User: What is the target, and where does the binder sit on it?

Target: MFDDAEFGEGSCIYFRLAEFRGGHIRFNRAAFSGGWITFDSARFTGAQVSFREARFSAGEIHFEDAEFAAGTVDFAGAYFTGATVNFAEQHHPTVYTTAPAARFCGATIDFSNAAKYSHPPQFDTARTMQGC

Starting binder: SYSNYPELPKIMIGEMKKVNGKRDVPIKYLEVYIYLDENGEAVVEYEYKGYSEEEVERLLEMLREAIEDIVEALLSR

Predicted starting complex, target first:
């Protein structure tokens, strides 16, 4: 649980290949001001993931190749003001490979109640929110 | 180590420092490895560098629910 946590420059969290079946993963009111957080290739198969009222002012949050099969992802009241929050396909120039976009095939994800959208999350518009 | 668990879930939390703005170099970290042993029982192992024992205990408590969820997923396979 990471409620009210601060992720400044240099901080990092990696949840590589993790499966989240039904627990709670919370970053409510967390401040993302320079860190690197990745859910690379994670599977969300029933978990409740929350970023309610989180502040995304700088740094990077990555969901490439993540699978959102069931459960919820909640950004209600969040501030998207500068951090890169990426669900889109990403090319890795140093290894000449491409990380696929996140896949949304059953989970409920709500961005509509964000407090600010001056730097919104990134999605691959050519890849719709479907396909697991 | 990472090479021992290429196909298994891993949690890493740490602090990186940029070298001349191009490359992140870890200055401290906690890595958590989660797998099933030969008897099908969940094992949680961790390695750390740069943190005190008190800091590691706090980080593991922050990660506790995520670790439990990953364990539950492994046991349900």
């Amino acid at each position: 649980m990471f409620d009210d946590a601060e992720f400044g420059e240099g901080s990092c969290i990696y949840f590589r290949l993790a499966e989240f079946r039904g627990g709670h993963i919370r970053f409510n009111r967390a401040a993302f001001s320079g860190g690197w957080i990745t859910f690379d290739s994670a599977r969300f198969t029933g978990a409740q993931v929350s970023f309610r009222e989180a502040r995304f002012s700088a740094g990077e949050i990555h969901f490439e190749d993540a699978e959102f099969a069931a459960g919820t992802v909640d950004f209600a009241g969040a501030y998207f003001t500068g951090a890169t929050v990426n669900f889109a396909e990403q090319h890795h120039p140093t290894v000449y490979t491409t990380a696929p976009a996140a896949r949304f095939c059953g989970a409920t994800i709500d961005f509509s109640n964000a407090a600010k959208y001056s730097h919104p999350p990134q999605f691959d518009t050519a890849r719709t929110m479907q396909g697991c | 180590s990472y090479s021992n668990y290429p196909e298994l879930p891993k949690i890493m939390i740490g602090e990186m420092k940029k070298v001349n703005g191009k490359r992140d170099v870890p200055i401290k970290y906690l890595e958590v490895y989660i797998y099933l042993d030969e008897n099908g029982e969940a094992v949680v192992e961790y390695e750390y560098k740069g943190y005190s024992e008190e800091e590691v205990e706090r980080l593991l408590e922050m990660l506790r629910e995520a670790i439990e969820d990953i364990v539950e997923a492994l046991l349900s396979r």

Reply: The target is a pentapeptide repeat-containing protein from Actinomycetes, possibly just one domain of it. The site includes a strand from Ser11 to Arg16, the loop that follows, and the nearby Met1 and Phe2. The 77-residue minibinder pairs its first strand with that target strand and lays its helix against Phe2 and the loop. All structures and binding effects here are computed predictions, not laboratory measurements.

User: What happens when the binder's Asp69 goes to Ser?

Reply: Predicted affinity rises sharply, and this design becomes the parent. On the helix, Asp69 rests against the target's Phe20 and Arg21 and hydrogen bonds to the backbone from Arg21 to Gly23. Serine keeps the Phe20 contact and the bonds to Arg21 and Gly22. A small, neutral hydroxyl probably suits this spot better than a carboxylate, which is costly to shield from water. The binder's Glu65 also gains a salt bridge to the target's Arg26.

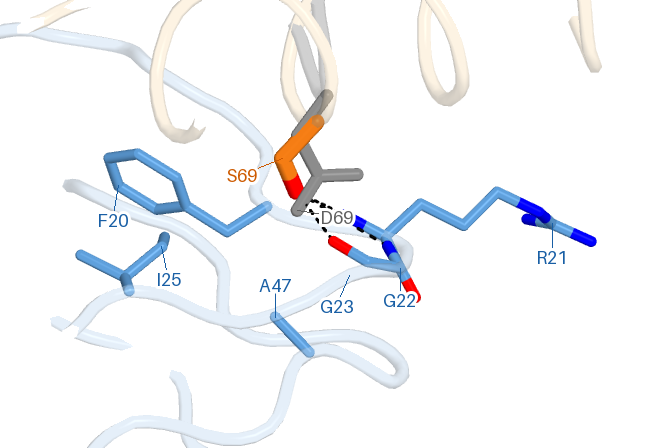
Asp69 to Ser near target Phe20, Arg21 and Gly22, with the old side chain gray, the new one orange and target residues blue. These views use one predicted model apiece and draw its polar contacts as dashes; the text goes by what most predictions agree on, which may be fewer bonds.

User: And Lys10 to Met?

Reply: The edit is predicted to be helpful and is carried forward. This strand position keeps its backbone hydrogen bond with the target's Arg16, while the side chain shifts from Arg16 to Ala18. Removing a positive charge beside an arginine may be the benefit.

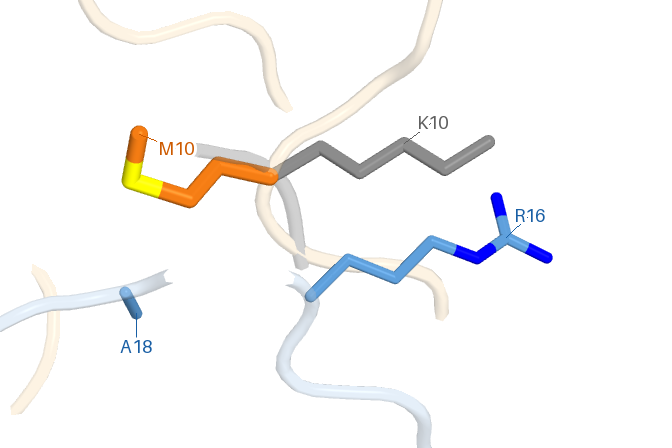
Lys10 to Met, with target Arg16 and Ala18.

User: What about Met12 to Phe together with Ser69 to Asp?

Reply: The design scores far below the parent and is dropped. Phe12, like methionine, lies against the target's Cys12 and Tyr14, and Asp69 resumes its earlier contacts. The first design makes aspartate a likely culprit, but the phenylalanine's share is unknown.

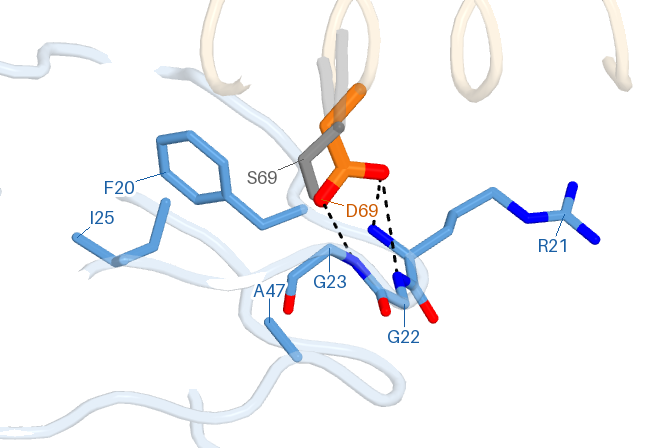
Ser69 to Asp, with target Phe20, Arg21, Gly22 and Gly23.

User: How does Leu63 to Phe fare?

Reply: Predicted binding is weaker, so leucine stays. From the helix, Leu63 touches the target's Phe2, and phenylalanine also reaches Ile13 and Phe15. Those extra contacts don't explain the loss, though a rigid ring might crowd this hydrophobic patch.

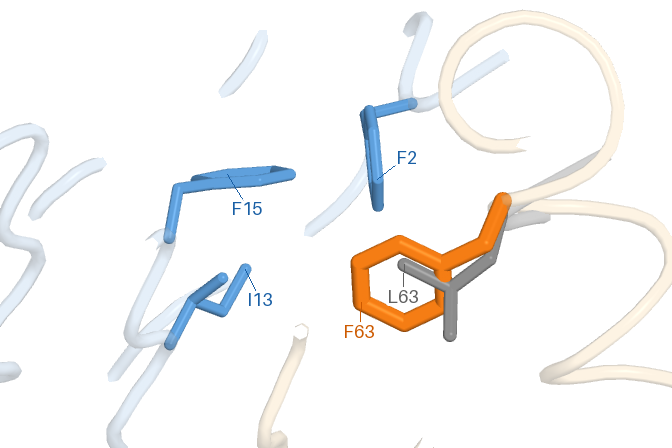
Leu63 to Phe, with target Phe2, Ile13 and Phe15.

User: What does Asp24 to Tyr do?

Reply: The design ranks level with the parent and isn't kept. Asp24, on the binder's second strand, has no lasting target contact, and tyrosine only grazes the target's Glu9 and Gly10.

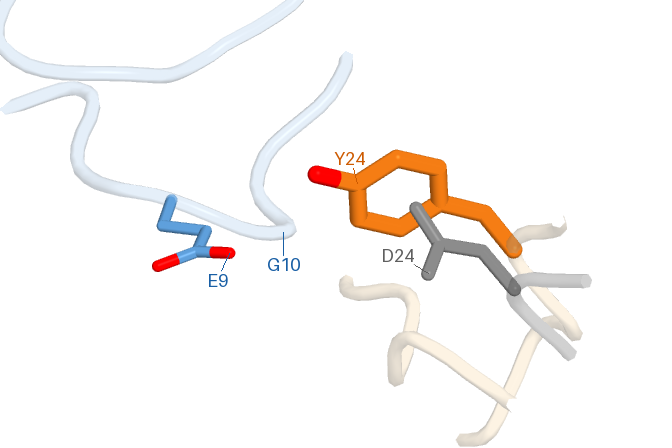
Asp24 to Tyr, with target Glu9 and Gly10.

User: And Met12 to Leu?

Reply: It is predicted to be harmless, with no gain, so the parent stands. Leucine loses methionine's packing against the target's Cys12 and Tyr14 but retains the backbone hydrogen bond with Tyr14. That suggests the strand pairing matters more than this packing.

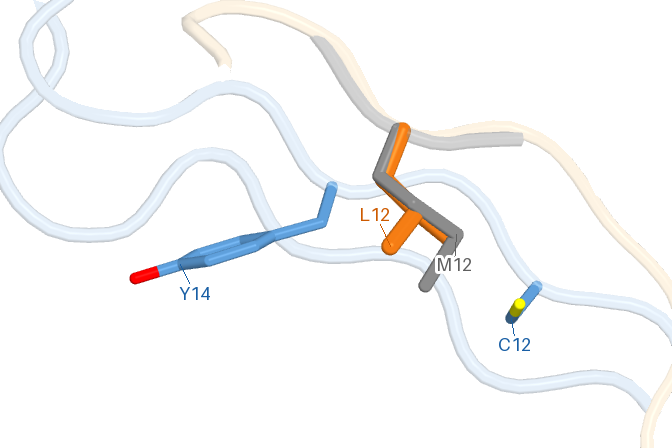
Met12 to Leu, with target Cys12 and Tyr14.

User: What if Met10 to Ser accompanies Met12 to Leu?

Reply: Predicted affinity rises, and the pair forms the new parent. Ser10 gives up the contact with the target's Ala18 but still pairs with the Arg16 backbone. Leu12 loses Cys12, while both bonding to and leaning on Tyr14. Since leucine alone changes little, the gain probably comes from serine or from the combination. The contacts offer no clear reason for it.

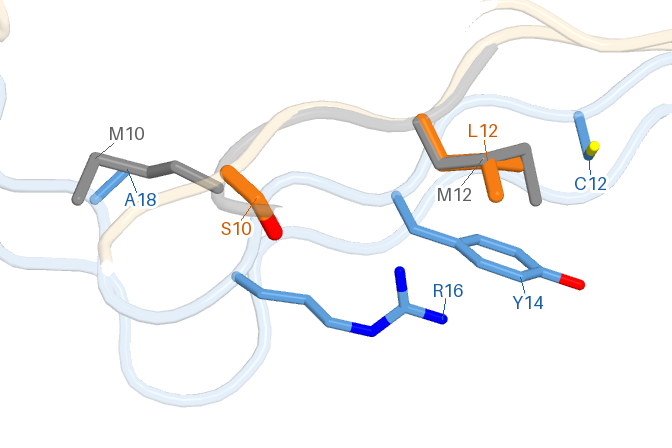
Met10 to Ser and Met12 to Leu, with target Cys12, Tyr14, Arg16 and Ala18.

User: How about Glu31 to Asp with Glu72 to Met?

Reply: Predicted binding is about the same, and neither edit is kept. Position 31, on the second strand, makes no steady target contact either way. On the helix, Glu72 rests on the target's Arg21, whereas methionine rests on Gly22, so an acid seems optional there.

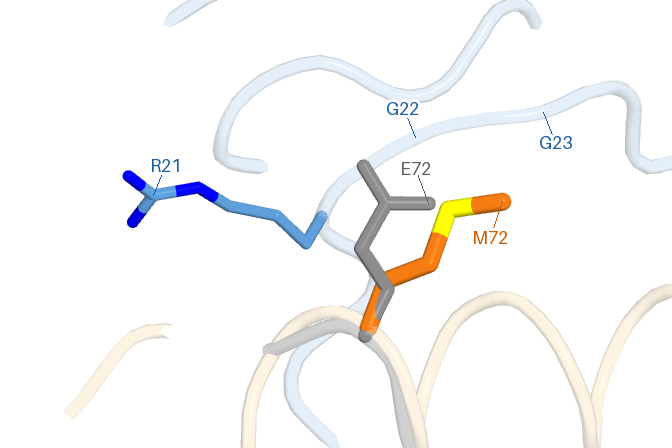
Glu72 to Met, with target Arg21, Gly22 and Gly23.

User: What comes of Pro6 to Glu?

Reply: The design scores alongside the parent, which stays. Pro6 sits in a loop with no stable hold on the target, and glutamate merely brushes the target's Leu17, probably too lightly to matter.

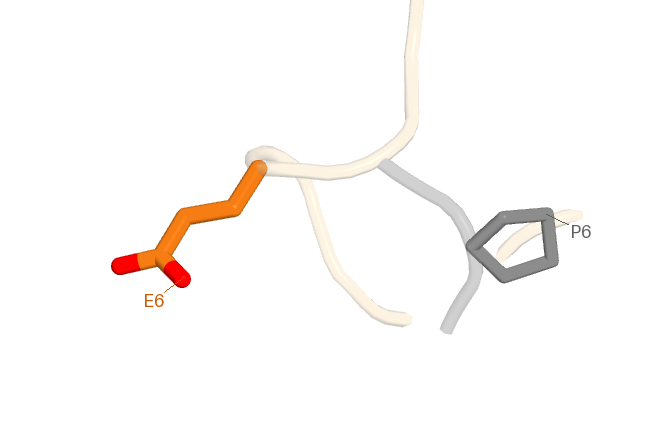
Pro6 to Glu, with the old binder laid onto the new pose and no target residue near enough to draw.

User: And Ile11 to Asp?

Reply: Predicted affinity falls steeply, and the edit is discarded. Ile11 packs from the binder's first strand onto the target's Phe15. With aspartate, the prediction finds no reliable placement for the binder. The likely cause is a charge put where a hydrophobic side chain covers an aromatic ring.

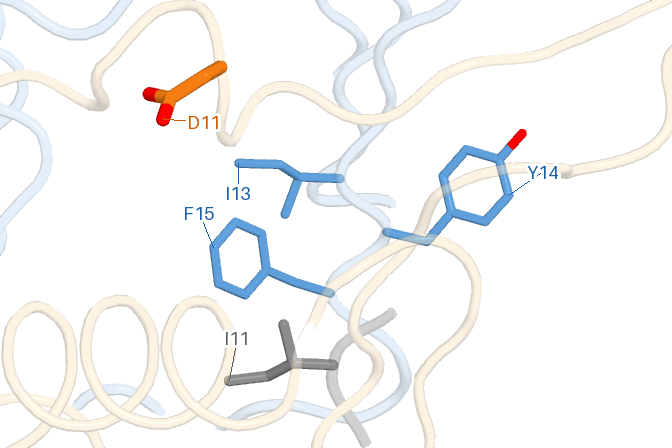
Ile11 to Asp, laid onto the earlier design's pose, with target Ile13, Tyr14 and Phe15.

User: What does Leu12 to Phe with Ser69 to Asp give?

Reply: This design ranks worse and is set aside. Phe12 adds contact with the target's Cys12, and Asp69 adds a hydrogen bond to the Gly23 backbone, while the binder's Ser76 loses its bond to Arg21. The result fits a penalty for aspartate beside that loop, although either edit could contribute.

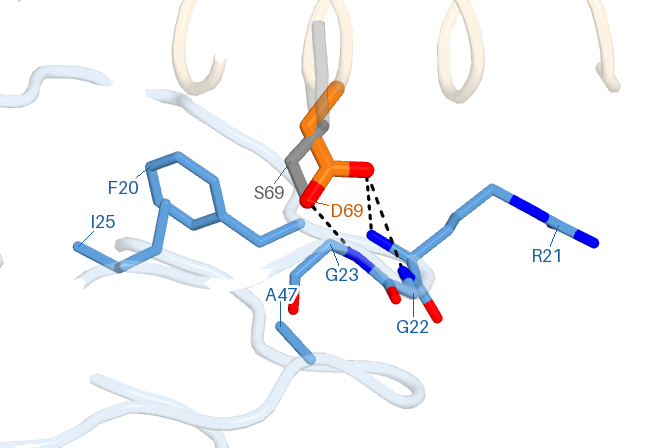
Ser69 to Asp, with target Phe20, Arg21, Gly22 and Gly23.

User: And Pro9 to Phe with Glu65 to Trp?

Reply: Predicted binding is much weaker, so both are dropped. In the parent, the loop residue Pro9 skims the target's Arg16 and Leu17, while Glu65 on the helix touches Met1 and forms the salt bridge with Arg26. The edited binder has no dependable pose. Added bulk, the lost proline or the lost charge could each be responsible.

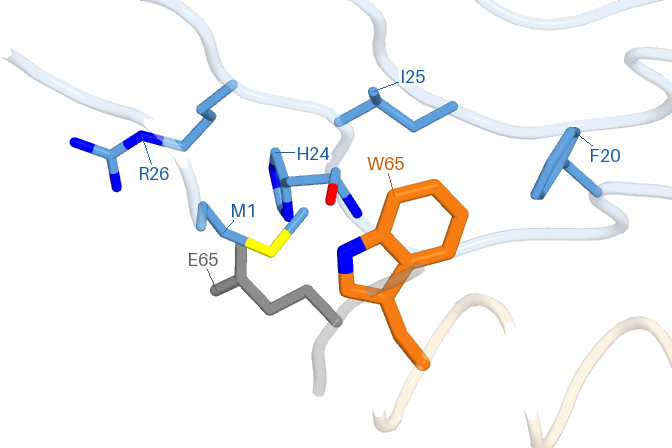
Glu65 to Trp, with target Met1, Phe20, His24, Ile25 and Arg26.

User: What happens with Ala66 to Pro?

Reply: The edit is predicted to be neutral and isn't adopted. Ala66 lies at the fringe of the target's Phe15, Phe20 and Ile25, and proline packs against Phe2 and Phe15. Proline tends to strain a helix, which may offset the closer packing.

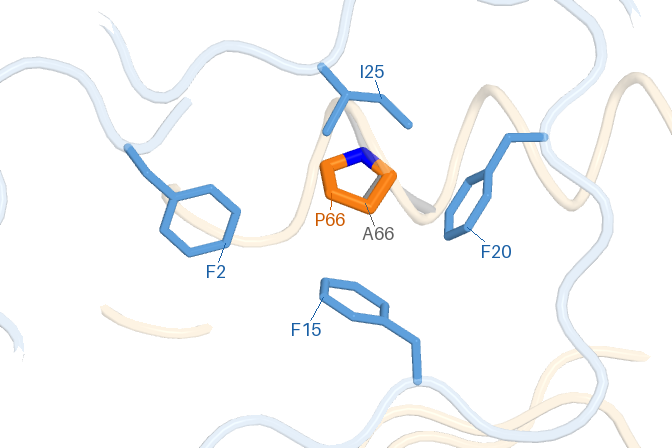
Ala66 to Pro, with target Phe2, Phe15, Phe20 and Ile25.

User: What about Asp24 to Tyr on the current parent?

Reply: Predicted affinity is again essentially unchanged, and aspartate remains. This time neither side chain holds any contact with the target, consistent with a position outside the interface.

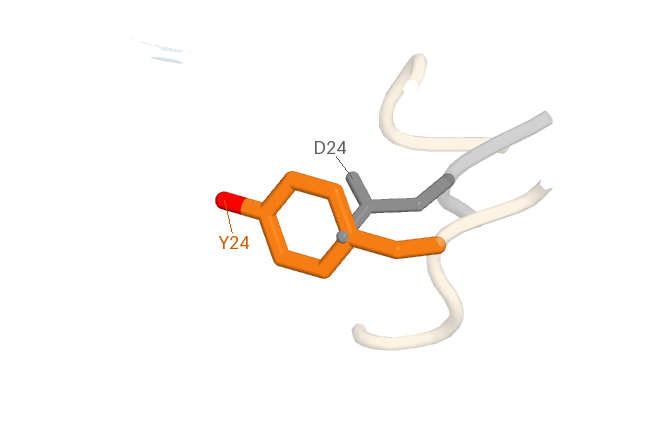
Asp24 to Tyr, with no target residue close enough to draw.

User: How do Ser10 to Val and Leu12 to Phe do together?

Reply: They score below the parent and aren't retained. Both keep their backbone bonds, with Val10 adding contact with the target's Ala18 and Phe12 with Cys12. Elsewhere, the binder's Glu65 comes away from Met1. Every design carrying Phe12 ranks worse, which casts suspicion on the ring, but it always comes with another edit.

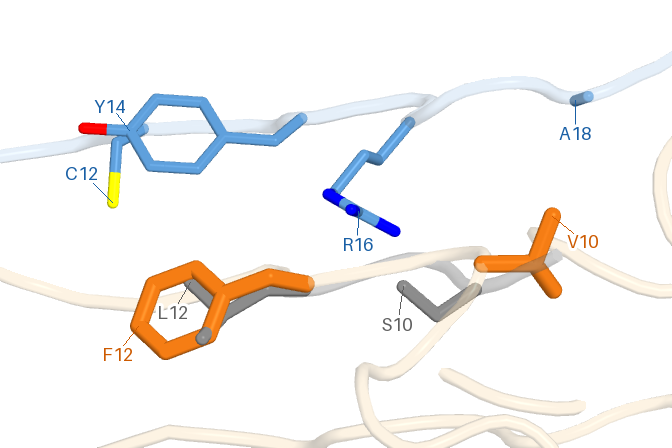
Ser10 to Val and Leu12 to Phe, with target Cys12, Tyr14, Arg16 and Ala18.

User: And Pro9 to Asn?

Reply: That is predicted to be harmful, so proline stays. Proline lightly touches the target's Arg16 and Leu17, and asparagine extends that faint contact to Ala18 and Glu19. Proline's value may lie in stiffening the loop that leads into the pairing strand, which would also fit the design with Phe9.

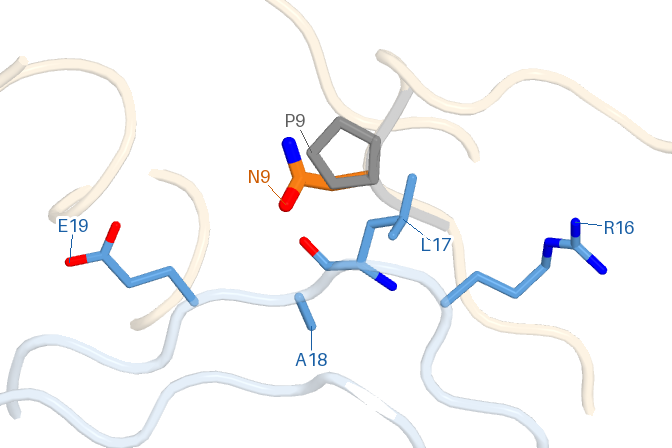
Pro9 to Asn, with target Arg16, Leu17, Ala18 and Glu19.

User: What about Leu12 to Met with Glu65 to Ser?

Reply: The design ranks about even with the parent, which is retained. Met12 regains contact with the target's Cys12. Ser65 trades the Met1 contact and the Arg26 salt bridge for a hydrogen bond to the His24 backbone. The salt bridge therefore looks replaceable, at least in this pairing.

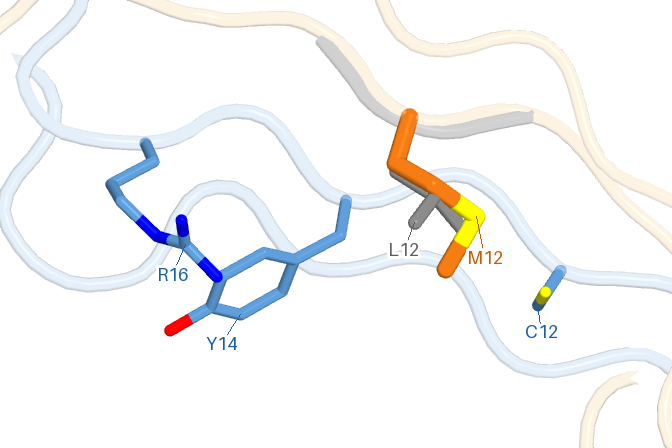
Leu12 to Met, with target Cys12, Tyr14 and Arg16.

User: Which design is best overall?

Reply: It is the one carrying Lys10 to Ser, Met12 to Leu and Asp69 to Ser. Its predicted binding is far stronger than the starting binder's, and its interface is modelled with confidence.

Final binder: SYSNYPELPSILIGEMKKVNGKRDVPIKYLEVYIYLDENGEAVVEYEYKGYSEEEVERLLEMLREAIESIVEALLSR

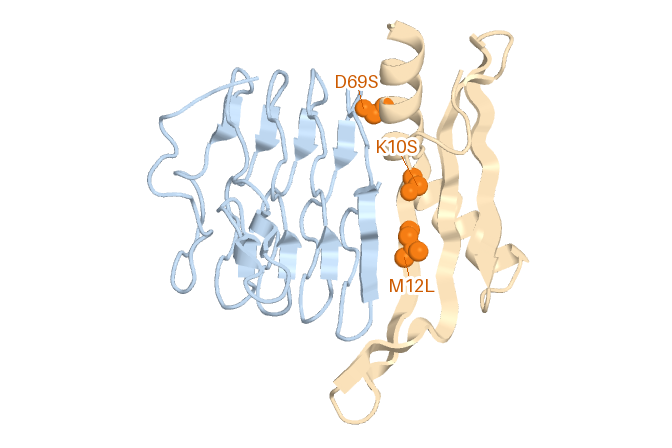
The final complex, with the target pale blue, the binder pale orange and the side chains that differ from the start as orange spheres.

User: So what does this target want from a binder?

Reply: The predictions favor a paired strand and a helix that together cover the target's hydrophobic patch. Binder positions 10, 12, 14 and 16 make backbone hydrogen bonds with the target's Arg16, Tyr14, Cys12 and Gly10. Between them, position 11 needs a hydrophobic side chain such as isoleucine against Phe15. Serine does best at 10, leucine or methionine suits 12, and proline is preferred at 9.

On the helix, the clearest predicted gain comes from a small, neutral serine at 69, bonding to the backbone of the target's Arg21 and Gly22. Leucine suits 63, beside Phe2. The binder's Ile13, Met62 and Ile70 add hydrophobic packing, though no edit tests them, and positions 6, 24, 31, 66 and 72 tolerate the changes tried.

The predictions argue against aspartate at 11 or 69, phenylalanine at 63 and asparagine at 9. Phenylalanine at 9 or 12, valine at 10 and tryptophan at 65 are suspect, but appear only in paired edits. Extra contacts alone are a poor guide here, since several designs gain them while predicted affinity falls.